The nanobody covered a surface made of one helix and the loops near the two ends of its target, a DNA-binding helix-turn-helix protein from Lentilactobacillus (possibly one domain of it). Every contact and binding outcome here came from predicted structures, and none was measured.

Target sequence: MEKISLNEVLAENILIRSQRLGLNLTGLIKKSGLSRNSLSYIRNGHARKIAFLTLEKIAQALECEPYELLKPVDF

Starting nanobody, numbered sequentially along the chain: QVQLQESGGGLVQAGGSLRLSCAASGSISSIYVMGWYRQAPGKEREFVAAIYILGMIIYADSVKGRFTISRDNAKNTVYLQMNSLKPEDTAVYYCAVLLISNLNELYWGQGTQVTVSS

Modelled complex:
């Protein structure tokens, strides 16, 4: 398998899991407690690093485990 | 439900090219992944290529550099440009999709035969 960038994997997981929960960006901000700028940057695949706490807040808002955000959905 | 219609298969000489298409229709909300598998006689179906909704692309090692996957979101269509074809590429090629609404189930096309003569 080709190498996959973790920032892209994270962005895709946020996209699909938000969509399954009916959360737009505003809803994700509210549930995660993260700033709009942080979430936009991460959600667009631009983040080159992420704090463990930030990853945990996103996972809690998306109702999954943090590790699940770092692997691609199987195809 | 989603229906997949494949086209573009056929017979080609080694070194030649083919372009496969697969159009998705029906009750489609959002297609997360579109891609291709293939199955040669007596072998298991194997992954060929996939393109994810945000543009991430994955190829099997055996086709990397020779095949190019792309998608047209307006038409819900995925394409597989197959260049430098080898007899080993001979197989039935299946379109497959994952919907965001159901990540546990692949939807499959009926397959299109690709035959590469030496």
């Amino acid at each position: 398998m080709e190498k996959i960038s973790l920032n892209e994997v994270l962005a895709e997981n946020i996209l699909i899991r938000s969509q399954r929960l009916g959360l737009n960006l505003t809803g994700l901000i509210k549930k995660s407690g993260l700033s709009r700028n942080s979430l936009s940057y991460i959600r667009n695949g631009h983040a080159r690093k992420i704090a463990f706490l930030t990853l945990e807040k996103i996972a809690q808002a998306l109702e999954c485990e943090p590790y699940e955000l770092l692997k691609p959905v199987d195809f | 439900q989603v229906q997949l219609q494949e086209s573009g298969g056929g017979l080609v000489q080694a070194g030649g090219s083919l372009r496969l298409s697969c159009a998705a229709s029906g009750s489609i909300s959002s297609i997360y992944v579109m891609g291709w598998y293939r199955q040669a006689p007596g072998k298991e179906r194997e992954f060929v290529a996939a393109i994810y909704i945000l543009g991430m692309i994955i190829y099997a090692d055996s086709v990397k550099g020779r095949f190019t996957i792309s998608r047209d979101n307006a038409k819900n269509t995925v394409y597989l440009q197959m260049n430098s074809l080898k007899p080993e590429d001979t197989a039935v090629y299946y379109c497959a999709v994952l919907l965001i609404s159901n990540l546990n189930e692949l939807y499959w096309g009926q397959g299109t035969q690709v035959t590469v003569s030496s």

At the outset, the nanobody's CDR loops lay against the target helix from Ala11 to Arg20, while framework and CDR side chains surrounded the target's last residue, Phe75. Each mutant was compared with the parent sequence, the best nanobody up to that point.

## Position 33

Changing Val33 to Ile in CDR1 was predicted to strengthen binding. Both side chains rested against target Phe75, and the extra carbon may have filled the space beside the ring better. New contacts also joined Ile53 to target Leu15 and Met56 to target Glu8. This mutant became the parent sequence.

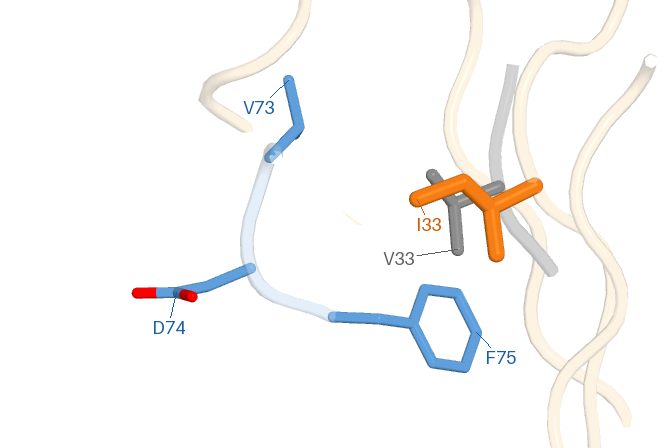
Val33 to Ile near target Val73 and Phe75, with the old side chain gray, the new one orange and target residues blue. Throughout, dashed lines are the polar contacts of just the one model drawn; the discussion ignores those that don't recur across predictions.

## Positions 30, 35 and 101

Ser30 to Pro, Gly35 to Arg and Ser101 to Gly together gave a large predicted loss. The mutant could not be placed reliably on the target. In the parent, Ser30 hydrogen-bonded to target Gln19, the Ser101 backbone bonded to target Arg20, and Gly35 grazed target Phe75. Proline lacks serine's hydroxyl and arginine needs room, but their effects could not be separated.

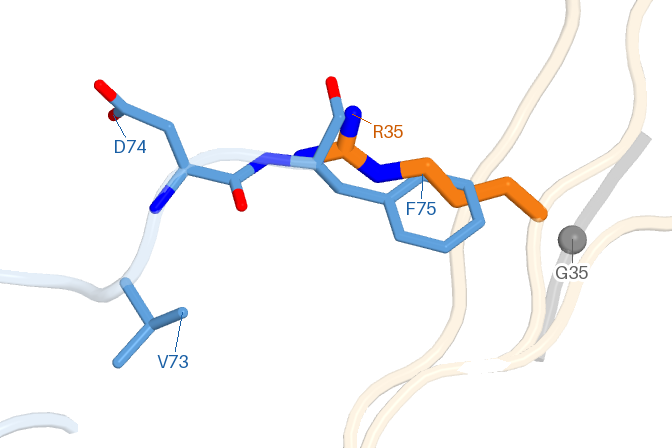
Gly35 to Arg, overlaid on the parent pose near target Asp74 and Phe75.

## Positions 35, 54 and 59

With Gly35 to Leu, Leu54 to Asp and Tyr59 to Arg, predicted binding was sharply reduced. No dependable complex emerged. Leu54 in CDR2 had lain against target Ala11, Glu12 and Leu15, where aspartate would trade nonpolar contact for a negative charge beside a glutamate. Crowding at position 35 was another possible cause, whereas Tyr59 had only brushed target Glu2.

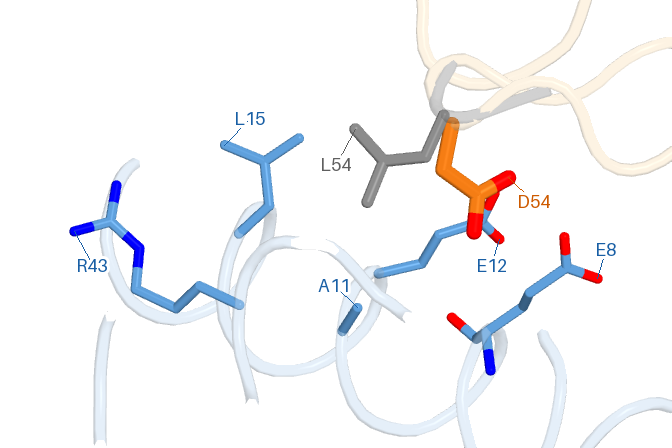
Leu54 to Asp, overlaid on the parent pose near target Ala11, Glu12 and Leu15.

## Position 32

The predicted effect of Tyr32 to His in CDR1 was negative. Tyrosine had hydrogen-bonded to target Glu12 and leaned on target Ile16 and Val73. The more polar histidine may have suited those nonpolar neighbors less well, although its placement was too uncertain to tell.

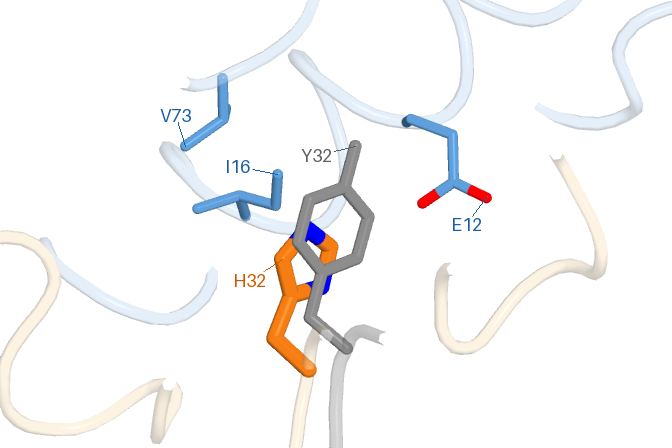
Tyr32 to His near target Glu12, Ile16 and Val73.

## Positions 53, 58 and 100

Combining Ile53 to Val, Ile58 to Arg and Ile100 to Ala was predicted to weaken binding. Contact thinned at all three sites: Val53 scarcely reached target Leu15, and Arg58 only skimmed target Glu2. Ala100 kept target Ile16 but gave up Gln19 and Arg20, and the backbone bonds from positions 100 and 101 to that arginine disappeared. No one substitution could be blamed.

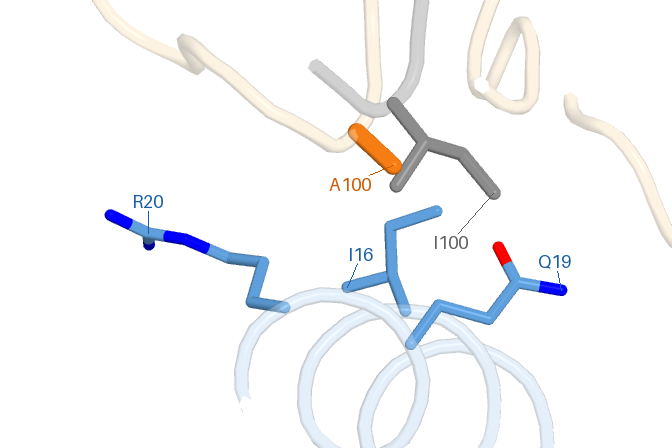
Ile100 to Ala near target Ile16, Gln19 and Arg20.

## Position 50

Ala50 to Met, at the base of CDR2, was predicted to destabilize the complex severely. No trustworthy binding mode remained. Alanine's methyl group had already touched target Phe75, so a long side chain probably intruded on the space the ring needed.

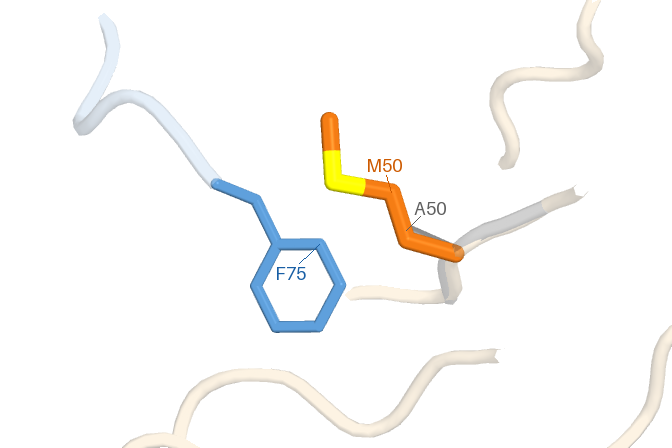
Ala50 to Met, overlaid on the parent pose beside target Phe75.

## Positions 54, 59 and 106

Leu54 to Ile, Tyr59 to Asp and Leu106 to Ala produced a large predicted loss. The mutant's position on the target was unresolved. Isoleucine branches nearer the backbone than leucine and may have fitted the target helix poorly, while alanine would shorten the CDR3 side chain that had met target Phe75. Either could have contributed, as could the new charge at position 59.

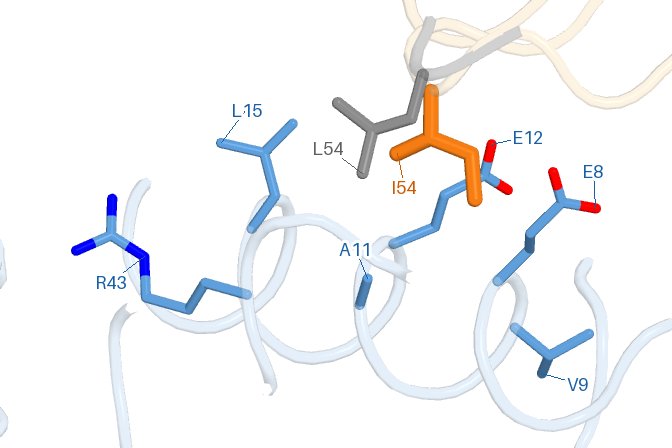
Leu54 to Ile, overlaid on the parent pose near target Ala11, Glu12 and Leu15.

## Positions 33, 53 and 56

For Ile33 to Trp, Ile53 to Arg and Met56 to Trp, the predicted effect was strongly negative. The original residues had contacted target Phe75, Leu15, and the Glu8 and Val9 pair, respectively. Two bulky rings and a charge plausibly overwhelmed these close-fitting sites, but there was no credible complex to inspect.

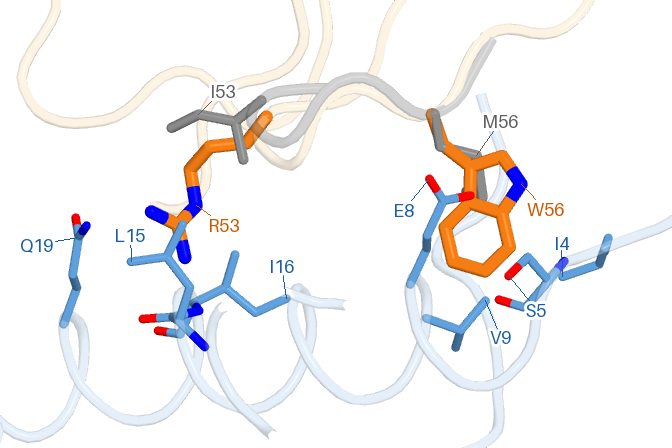
Met56 to Trp and Ile53 to Arg, overlaid on the parent pose near target Glu8, Val9 and Leu15.

## Position 52

Predicted binding was reduced by Tyr52 to Met in CDR2. Methionine still touched target Glu12 and reached target Ile4, but it lost tyrosine's hydrogen bond to the backbone of target Val73. New contacts elsewhere, including Phe47 with target Met1 and Leu103 with target Ile16, apparently did not compensate.

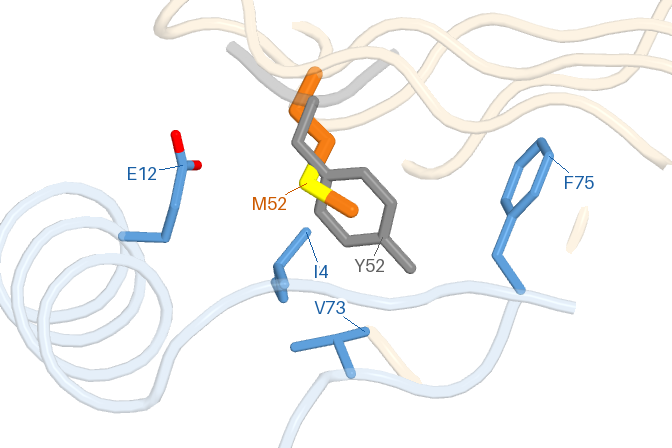
Tyr52 to Met near target Ile4, Glu12 and Val73.

## Position 35

Gly35 to Trp on its own was predicted to weaken binding greatly. Again the nanobody found no convincing position. Glycine had made little contact with target Phe75, suggesting that its value lay in leaving room for the ring. That reading also fitted the mutants carrying arginine or leucine here.

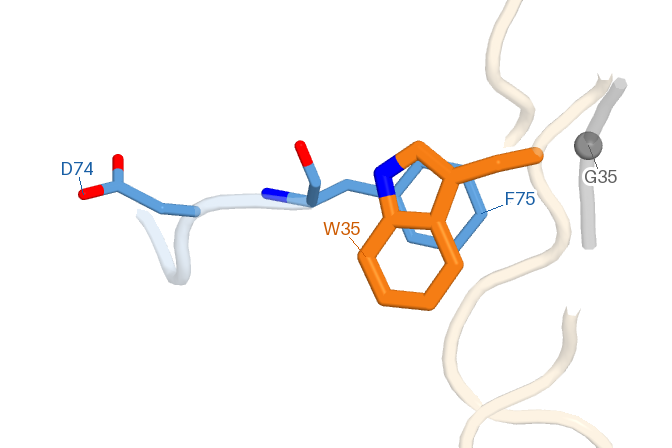
Gly35 to Trp, overlaid on the parent pose near target Asp74 and Phe75.

## Position 100

Ile100 to Val in CDR3 left predicted binding essentially unchanged. Valine lost touch with target Gln19 but retained target Ile16 and Arg20, including the backbone hydrogen bond to the latter. The extra carbon seemed dispensable, and the parent sequence was kept.

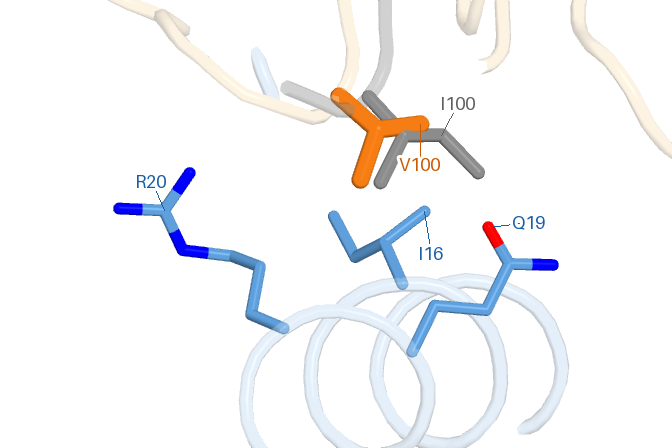
Ile100 to Val near target Ile16, Gln19 and Arg20.

## Position 56

Met56 to Leu in CDR2 brought a large predicted gain. Methionine had lain along target Glu8 and Val9, whereas leucine contacted Val9, Glu12 and Pro72, bridging the helix and the C-terminal loop. The backbones of Gly55 and Leu56 now hydrogen-bonded to target Glu12, Tyr32 bonded to that residue's backbone, and Tyr52 reached target Pro72.

Although Ser30 lost its bond to target Gln19, the compact, branched leucine seemed to seat CDR2 more closely around the glutamate. This mutant became the parent sequence.

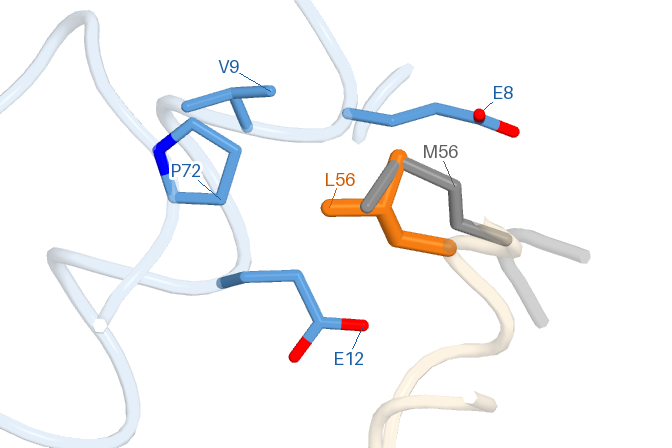
Met56 to Leu near target Val9, Glu12 and Pro72.

## Position 52 again

Replacing Tyr52 with Asn had a strongly negative predicted effect. The complex could no longer be modelled with confidence. Tyrosine had lain against target Glu12 and Pro72 while bonding to the Val73 backbone. Asparagine can hydrogen-bond but is much shorter; together with the methionine result, this suggested a need for both the ring's reach and its hydroxyl.

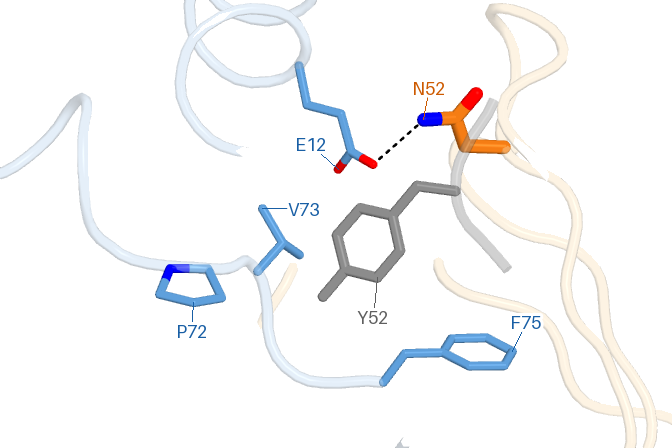
Tyr52 to Asn near target Glu12, Pro72 and Val73.

## Positions 32, 98 and 100

When Tyr32 to Val, Leu98 to Ile and Ile100 to Ala were combined, predicted binding improved. Val32 retained target Ile16 but gave up tyrosine's bonds to target Glu12. Ile98 kept the contact with target Phe75, and Ala100 touched target Gln19 instead of Ile16. The backbone bonds to target Arg20 were lost, as was the contact between Leu56 and target Val9.

In exchange, Ile33 reached target Ile16, the Ile53 backbone bonded to target Glu12, and Ser30 regained target Gln19. Smaller side chains may have let the loops settle against the helix, but credit belonged to the set, especially as Ala100 had also appeared in a mutant with a predicted loss. All three were carried into the parent sequence.

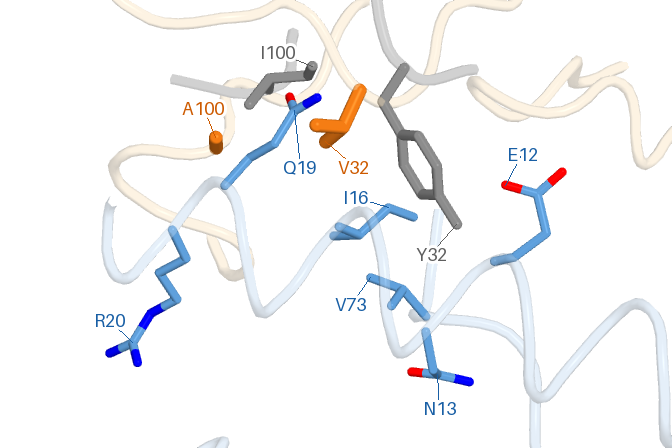
Tyr32 to Val and Ile100 to Ala near target Glu12, Ile16, Gln19 and Arg20.

## Position 103

Leu103 to Gln in CDR3 was predicted to destabilize the complex. Leucine had rested against target Ile16 and Arg20. Glutamine hydrogen-bonded to the arginine and to the isoleucine's backbone, but lost the nonpolar contact with Ile16. Since polar groups must shed water to form such bonds, the exchange was probably a poor one.

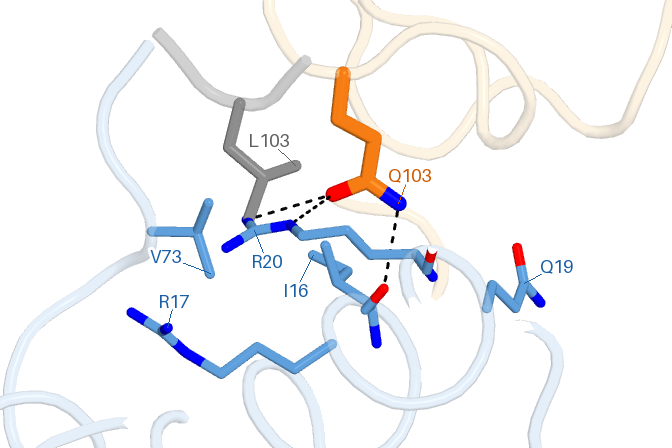
Leu103 to Gln near target Ile16 and Arg20.

## Positions 30, 54 and 106

A large predicted loss followed Ser30 to Lys, Leu54 to Phe and Leu106 to Thr. Lys30 touched target Gln19 without serine's hydrogen bond, Phe54 kept target Glu12 and Leu15 but lost Ala11, and Thr106 no longer held target Phe75. Ile33 and Ile53 also parted from target Ile16, and Ala100 from target Gln19. The damage was spread too widely to assign to one substitution.

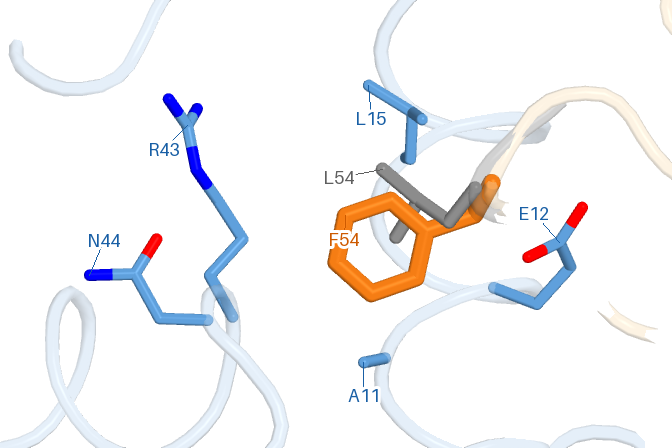
Leu54 to Phe near target Ala11, Glu12 and Leu15.

## What the predictions favored

The best design carried Tyr32 to Val, Val33 to Ile, Met56 to Leu, Leu98 to Ile and Ile100 to Ala. Its predicted binding was greatly improved over the start, with a confidently modelled interface.

Final nanobody: QVQLQESGGGLVQAGGSLRLSCAASGSISSIVIMGWYRQAPGKEREFVAAIYILGLIIYADSVKGRFTISRDNAKNTVYLQMNSLKPEDTAVYYCAVILASNLNELYWGQGTQVTVSS

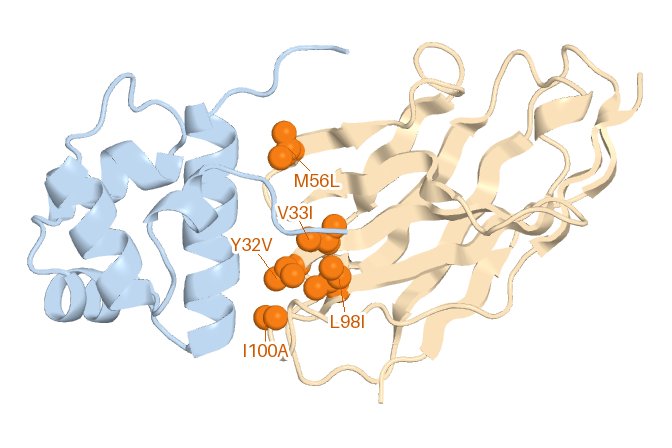
The final complex, with the target pale blue, the nanobody pale orange and side chains that differ from the start as orange spheres.

Around target Phe75, the predictions favored a nonpolar pocket built from nanobody Ile33, Tyr37, Phe47, Ala96, Ile98 and Leu106, with Gly35 and Ala50 kept small. Target Glu12 was best met by backbone hydrogen bonds from CDR2 residues 53 to 56, with Leu56 reaching target Pro72 and Tyr52 bonding to the backbone of target Val73.

Along the helix, they favored aliphatic side chains: nanobody Ile53 and Leu54 against target Leu15, and Val32, Ile33 and Leu103 against target Ile16. Position 100 could be smaller than isoleucine. They argued against bulk at positions 35 and 50, replacing Tyr52, histidine at 32 and glutamine at 103. Ser30, Leu54 and Leu106 also looked worth keeping, though these had been changed only in combination.